# Nanobody mutants against a bacterial MPN domain-containing protein

Target, a bacterial MPN domain-containing protein: MADLNVEQAHILLMNQNFRLIKHVKLSEGGITDTSVDVRVMMKEAVTAGATIMALAHNHPSGSPAPSRADDELTRKVKQACDIMRIFFMDHVIVTDGSFYSYHDKGKL

Starting nanobody: QVQLQESGGGLVQAGGSLRLSCAASGSNILYLPSTWYRQAPGKQREWVATMFITGRKWYASSVEGRFTLSRDNAKNTVYLQMNSLKPEDTAVYYCNLESLDGEYWGQGTQVTVSS

Predicted structure:
Amino acid sequence: MADLNVEQAHILLMNQNFRLIKHVKLSEGGITDTSVDVRVMMKEAVTAGATIMALAHNHPSGSPAPSRADDELTRKVKQACDIMRIFFMDHVIVTDGSFYSYHDKGKL
Amino acid sequence: QVQLQESGGGLVQAGGSLRLSCAASGSNILYLPSTWYRQAPGKQREWVATMFITGRKWYASSVEGRFTLSRDNAKNTVYLQMNSLKPEDTAVYYCNLESLDGEYWGQGTQVTVSS
Repeated sequence: MADLNVEQAHILLMNQNFRLIKHVKLSEGGITDTSVDVRVMMKEAVTAGATIMALAHNHPSGSPAPSRADDELTRKVKQACDIMRIFFMDHVIVTDGSFYSYHDKGKL
Repeated sequence: QVQLQESGGGLVQAGGSLRLSCAASGSNILYLPSTWYRQAPGKQREWVATMFITGRKWYASSVEGRFTLSRDNAKNTVYLQMNSLKPEDTAVYYCNLESLDGEYWGQGTQVTVSS
């Protein structure tokens, strides 16, 4: 998420030692049901051999509060990861100077 | 374009301490996971430690309890505090950011631990 002026969604793929093995940009323009596809996320994770996934996206100059779309995606990806035996570690929403972590807020 | 500059390496006796810095320009490093690697001559690059966006940290077993990651948001800098150094910690240390437009690496900083 090098350019915080554009909404982007990313996954971070790690091995069991929390070594980052791949970083994948999923979308620009925010998270919607048409812009972020759980099938693509699972494909990338399996192909990379990842056992841990985190989801990250930014809200340019906005609130870090999750949207309903963010919540729905989080639920779906957590469920898919559970089935695939991938640890879904967190979904983080990043803003200028702050973040919201689903893990830290007890929402996973 | 992200540019990374490591510093803080040097020669130290076994049991000593060093603090490495990785200063970033061209992007806000605080919104990406940051990773330290090291490479001794003739060996493969070895993962040392990772700090996640939220500040959660993980360490290789060989350095757990001796090395500590931190960051300074105002300076756009990540630090690796290395305590109780051993001769086997001798290596060039690199900081790394991985994004879609490429992997970004600093040029490395040499750490030499004498016995």

The site spanned target strands (H10, L12, A56, V92, V94, F99), loops (L4, F18, L20, M89, D90) and a helix (H103, D104). Residues are numbered sequentially along each chain, without an antibody numbering scheme. All structures and binding effects here were computed, and none was measured. Each mutant was built on the running best and compared with it, beginning with the starting nanobody.

## F52→S and L100→R

In the binder's CDR2, F52 lay against target L12, A54, M89 and V92, while L100 in CDR3 touched target H10, V24 and K25. Predicted affinity fell sharply, and no reliable pose emerged. Both mutations put polar groups in place of hydrophobic packing, so either could have been responsible.

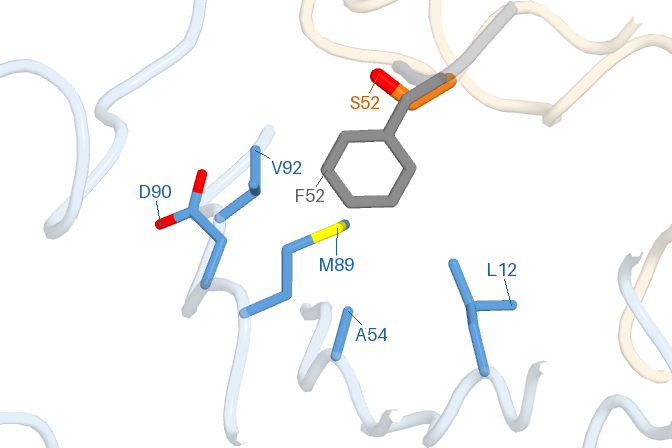
F52→S overlaid on the earlier pose near target L12, M89 and V92, with the old side chain gray, the new one orange and target residues blue. The close-ups each come from a single predicted structure, whose polar contacts are dashed; the text counts only contacts that most of the models share.

## Y31→R, I53→V and T54→N

Y31 in CDR1 packed against target L4, V94 and T95 and hydrogen-bonded to the backbone of T95 and G97. Binder I53 only grazed the target, and T54 met target V92 and F99. The combination was predicted to be very harmful. The model could not place the nanobody confidently, perhaps because arginine and asparagine suited these largely nonpolar neighbors poorly.

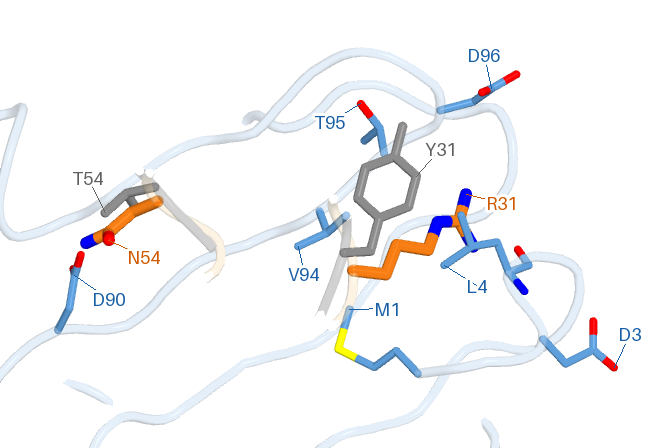
Y31→R and T54→N overlaid on the earlier pose near target L4, V94 and T95.

## Y31→G, F52→P and S99→D

This mutant replaced the binder rings beside target V94 (Y31) and M89 (F52), along with S99, which brushed target H23. It was computed to be strongly unfavorable and had no dependable pose. Glycine and proline removed aromatic surface and may also have reshaped the loops.

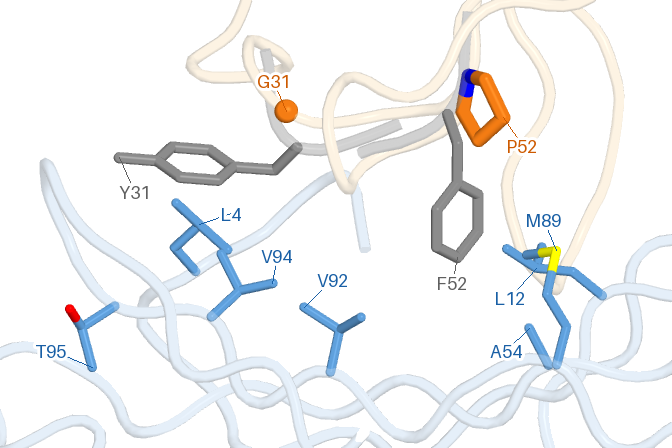
Y31→G and F52→P overlaid on the earlier pose near target L4, M89 and V94.

## L30→R, P33→L and D101→Q

Binder L30 and D101 had no consistent target contact, and P33 rested on target L12. Predicted affinity rose greatly, making this the running best.

R30 now lay against target V94, L33 covered target L12 and L20, and Q101 reached target A2 and L4. Binder L32 gained target L12 and A56, and I53 gained target F99, although F52 left L12. Broader hydrophobic coverage was a plausible reason, but no mutation could be credited individually.

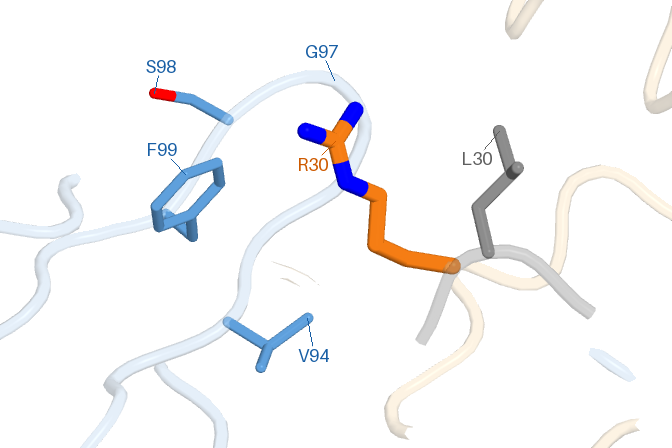
L30→R with target V94, G97, S98 and F99.

## S27→M, F52→A and R56→Q

Binder S27 made no stable contact, F52 sat against target A54, M89, D90 and V92, and R56 skimmed target M89 and H103. The mutations were predicted to be severely harmful, leaving the pose uncertain. Alanine may have left a gap where the ring had been.

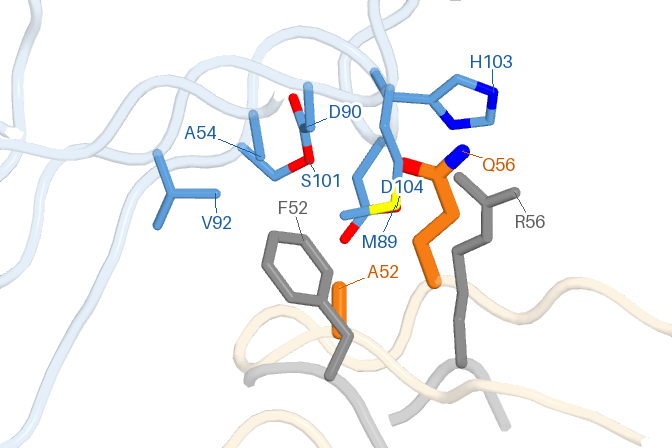
F52→A and R56→Q with target M89, D90, V92 and H103.

## S27→A, L32→W and F52→M

Binder S27 had no steady partner, L32 touched target L12 and A56, and F52 occupied the patch around target M89. Predicted affinity dropped steeply.

W32 kept the leucine's partners, but M52 retained only M89, and binder I53, T54 and Q101 each lost contact. The bulky tryptophan may have displaced its neighbors, or methionine may have filled the patch poorly.

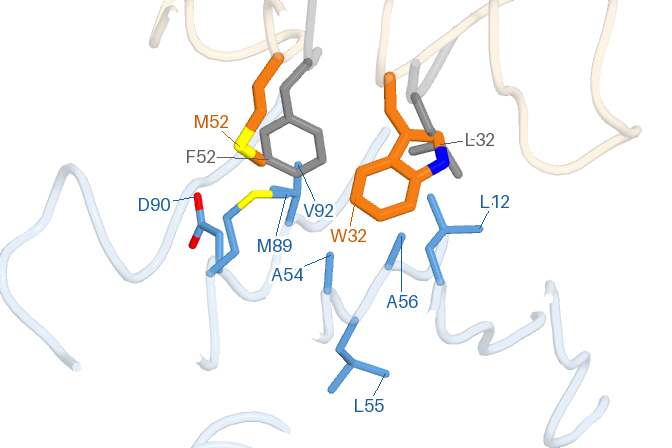
L32→W and F52→M with target L12, A56, M89 and V92.

## L32→V, T54→Y and Q101→V

Before mutation, binder L32 met target L12 and A56, T54 met target F99 and D104, and Q101 met target A2 and L4. The result was computed to be highly unfavorable.

V32 no longer reached A56, V101 only grazed A2, and Y54 traded D104 for target V92. Binder R56 gained a hydrogen bond to target H103, but L33, E98 and L100 lost contacts. The shorter valines may have loosened the fit.

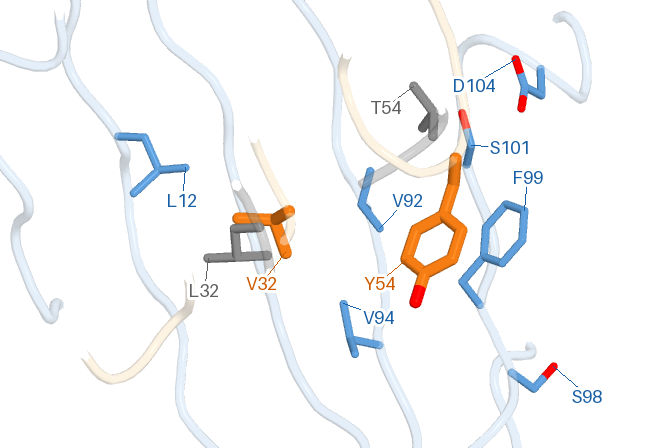
T54→Y and L32→V with target L12, V92, F99 and D104.

## F52→H and Q101→E

Binder F52 packed beside target M89 and D90, and Q101 beside target A2 and L4. A large fall in predicted affinity followed, with no trustworthy pose. Glutamate brought a charge next to nonpolar residues and histidine made the ring more polar, but this mutant could not separate the effects.

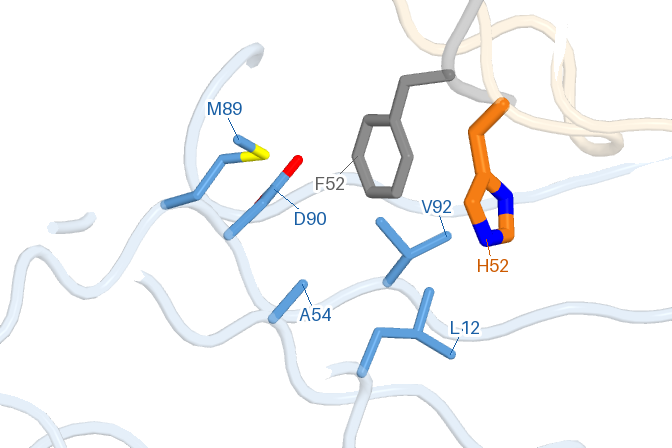
F52→H with target A54, M89, D90 and V92.

## L33→E, E98→V and L100→I

Binder L33 covered target L12 and L20. E98 touched target L20 and hydrogen-bonded to H23, while L100 contacted target L4, H10, N58 and V94. Together the mutations were predicted to be harmful.

E33 made only glancing contacts, V98 touched H23 without the hydrogen bond, and I100 kept just L4 and H10. A carboxylate among leucines and reduced packing at position 100 were both likely costs.

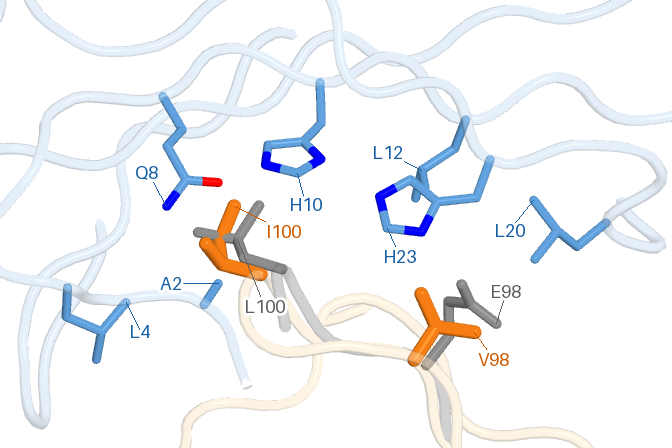
L100→I and E98→V with target L4, H10, L20 and H23.

## L32→A, F52→V and W58→F

Binder L32 lay on target L12 and A56, F52 on the target M89 patch, and W58 on target F18 and M89. Predicted affinity fell heavily, and no convincing pose was found. Every replacement was hydrophobic but smaller, suggesting that the surface needed bulk as well as nonpolar character.

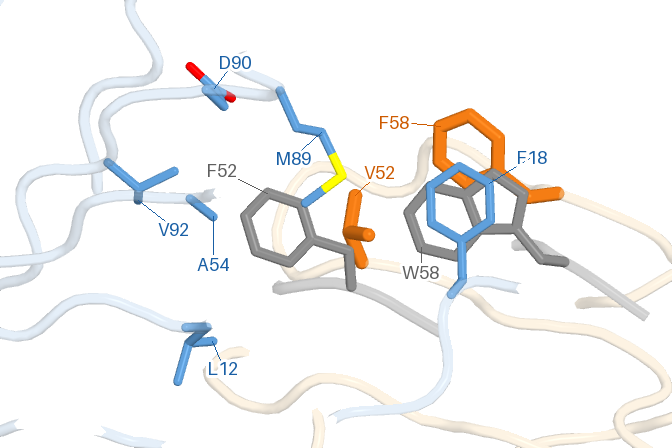
F52→V and W58→F with target F18, M89 and V92.

## F52→R and R56→S

Binder F52 bordered target D90 as well as A54, M89 and V92, and R56 lightly touched target M89 and H103. The pair was computed to be very unfavorable, with the pose unresolved. Any attraction between R52 and D90 apparently failed to offset the loss of the original side chains.

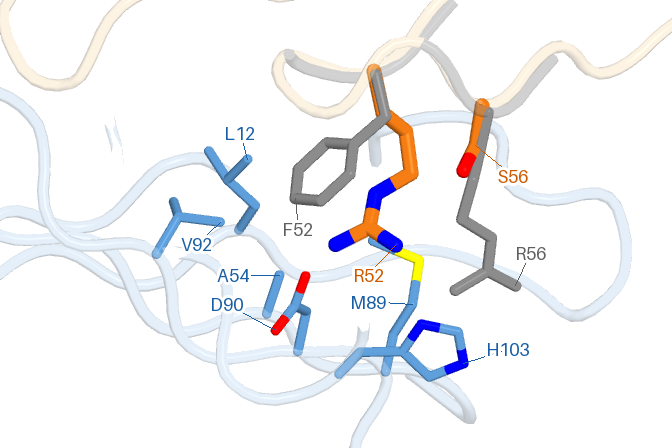
F52→R and R56→S overlaid on the earlier pose near target M89, D90 and H103.

## E98→V and L100→F

Binder E98 contacted target L20 and hydrogen-bonded to H23, and L100 sat among target L4, H10, N58 and V94. These mutations were predicted to be helpful and entered the running best.

V98 kept only L20, whereas F100 held the leucine's partners and added target A56 and H57. Binder R30 gained a hydrogen bond to the target T95 backbone, R56 gained one to target H103, and T50 reached target F18, although some contacts lapsed elsewhere. The ring probably filled its hollow better, though it was not tested alone.

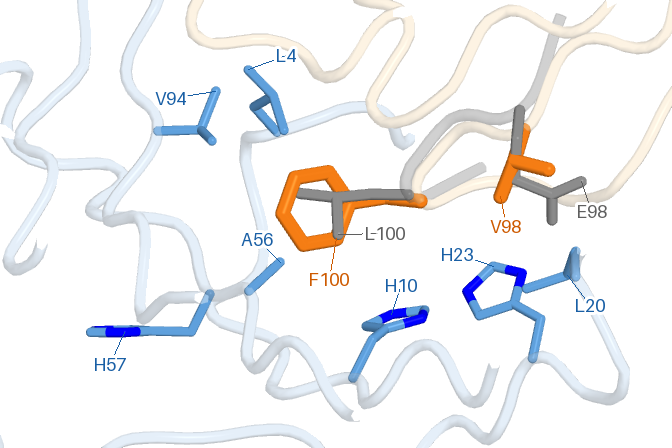
L100→F and E98→V with target H10, L20, A56 and H57.

## I53→L, R56→S and G102→N

Binder I53 rested on target V92 and V94, R56 hydrogen-bonded to target H103, and G102 brushed target H23. Predicted affinity fell.

L53 exchanged V94 for target F99, while S56 and N102 had no lasting contacts. Losing the H103 interaction may have outweighed gains elsewhere at target M1 and F18.

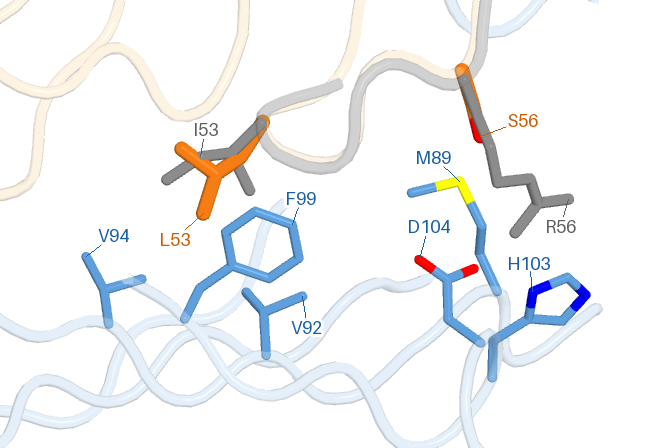
I53→L and R56→S with target V92, V94, F99 and H103.

## F52→H, R56→L and V98→S

Binder F52 adjoined target M89 and D90, R56 engaged target H103, and V98 touched target L20. The mutant was predicted to be markedly harmful and could not be placed reliably. Leucine could not supply arginine's hydrogen bond, and serine offered L20 little nonpolar surface, so both may have contributed.

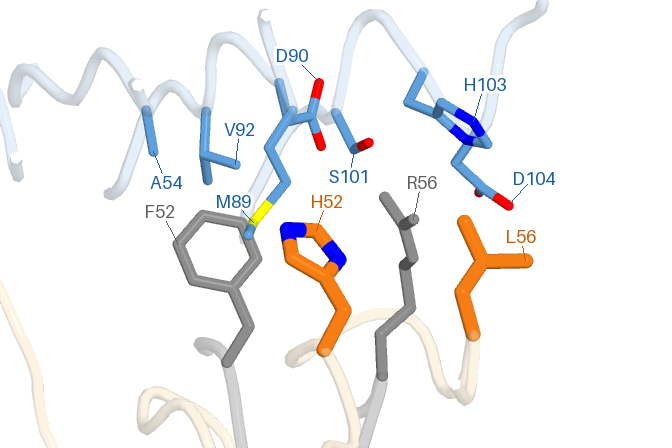
F52→H and R56→L with target M89, D90 and H103.

## F52→H and S99→A

Binder F52 contacted target A54, M89, D90 and V92, while S99 grazed target H23. The pair was predicted to be harmless, with essentially unchanged affinity, and the running best stayed as it was.

H52 kept M89 and D90, and A99 still grazed H23. Histidine's flat ring apparently sufficed here, which suggested that the accompanying mutations mattered in the earlier F52→H losses.

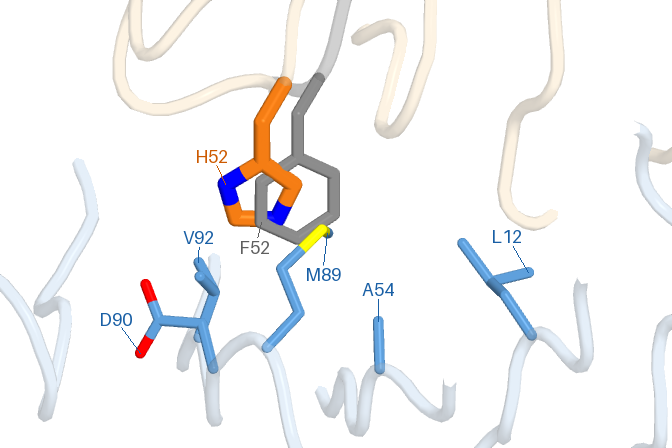
F52→H with target A54, M89, D90 and V92.

## F52→Y, I53→S and F100→M

Binder F52 lay beside target M89 and D90, I53 on target V92 and V94, and F100 in the hollow around target H10. The computed effect was strongly unfavorable.

Y52 hydrogen-bonded to D90 but gave up target A54 and V92. S53 scarcely touched the target, and M100 lost target L4. The new hydrogen bond seemingly could not repay the lost packing.

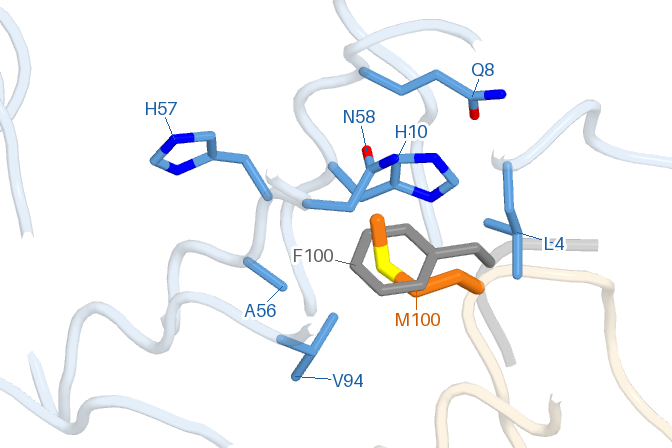
F100→M with target L4, H10, A56 and V94.

## T50→L, F52→H and S99→A

Binder T50 touched target F18, F52 covered the target M89 patch, and S99 skimmed target H23. Predicted affinity rose, and all three mutations were carried forward.

L50 stayed on F18, H52 held M89 and D90, A99 remained peripheral, and binder V98 gained target L12. Because the other two mutations had been neutral together on the same background, the gain pointed to T50→L. Leucine likely matched the aromatic F18 better than polar threonine did.

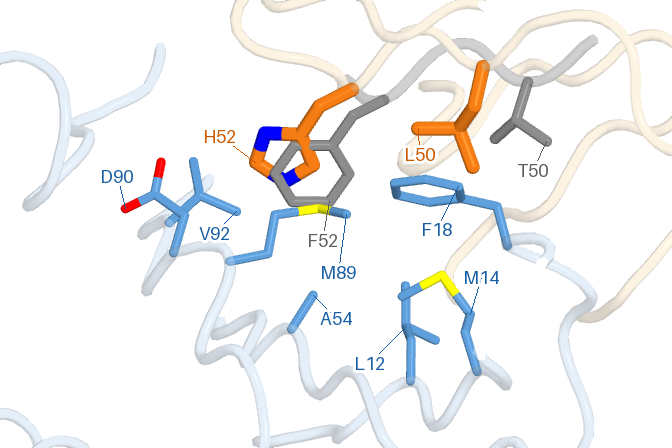
F52→H and T50→L with target F18, M89 and D90.

## R56→L, G102→D and E103→D

Binder R56 hydrogen-bonded to target H103 and the M89 backbone, G102 lightly touched target H23, and E103 lay against target L20. Predicted affinity declined steeply, and no confident placement remained. Leucine could not make those hydrogen bonds, though the aspartates may also have disturbed CDR3.

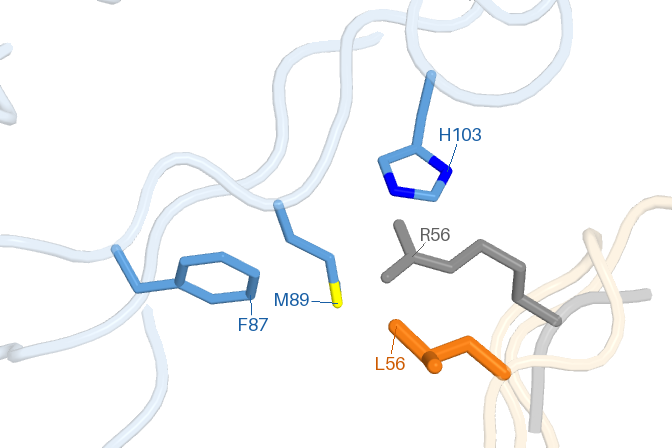
R56→L with target F87, M89 and H103.

## The resulting design

The best design overall carried L30→R, P33→L, T50→L, F52→H, E98→V, S99→A, L100→F and D101→Q. Its modelled interface was confident, and its predicted affinity was far above that of the start.

Final nanobody: QVQLQESGGGLVQAGGSLRLSCAASGSNIRYLLSTWYRQAPGKQREWVALMHITGRKWYASSVEGRFTLSRDNAKNTVYLQMNSLKPEDTAVYYCNLVAFQGEYWGQGTQVTVSS

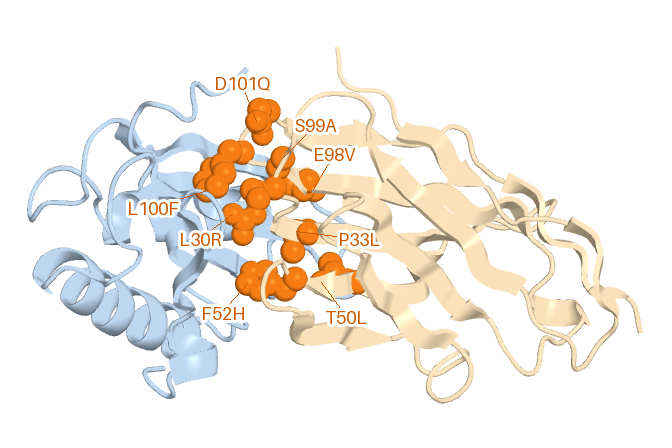
The final complex, with the target pale blue, the binder pale orange and side chains that differ from the start as orange spheres.

## What the target wanted from a binder

The predictions favored broad hydrophobic coverage. Binder L32, L33 and V98 gathered around target L12, I53 covered target V92 and V94, and F100 filled the hollow lined by target L4, H10, A56 and H57. Binder W47, L50 and W58 surrounded target F18, with leucine at 50 the best-isolated improvement.

At binder position 52, the favored designs had a flat ring, phenylalanine or histidine, against target M89 and D90. They also had long polar side chains at the margins: R30 bonding to the target T95 backbone, R56 to target H103 and the M89 backbone, and Q101 lying against target L4.

The predictions argued against shrinking the hydrophobic side chains, putting acidic residues at binder 33 or 101, removing the ring at 52, and replacing R56. These warnings came from combined mutations, so each was an inference rather than an isolated effect.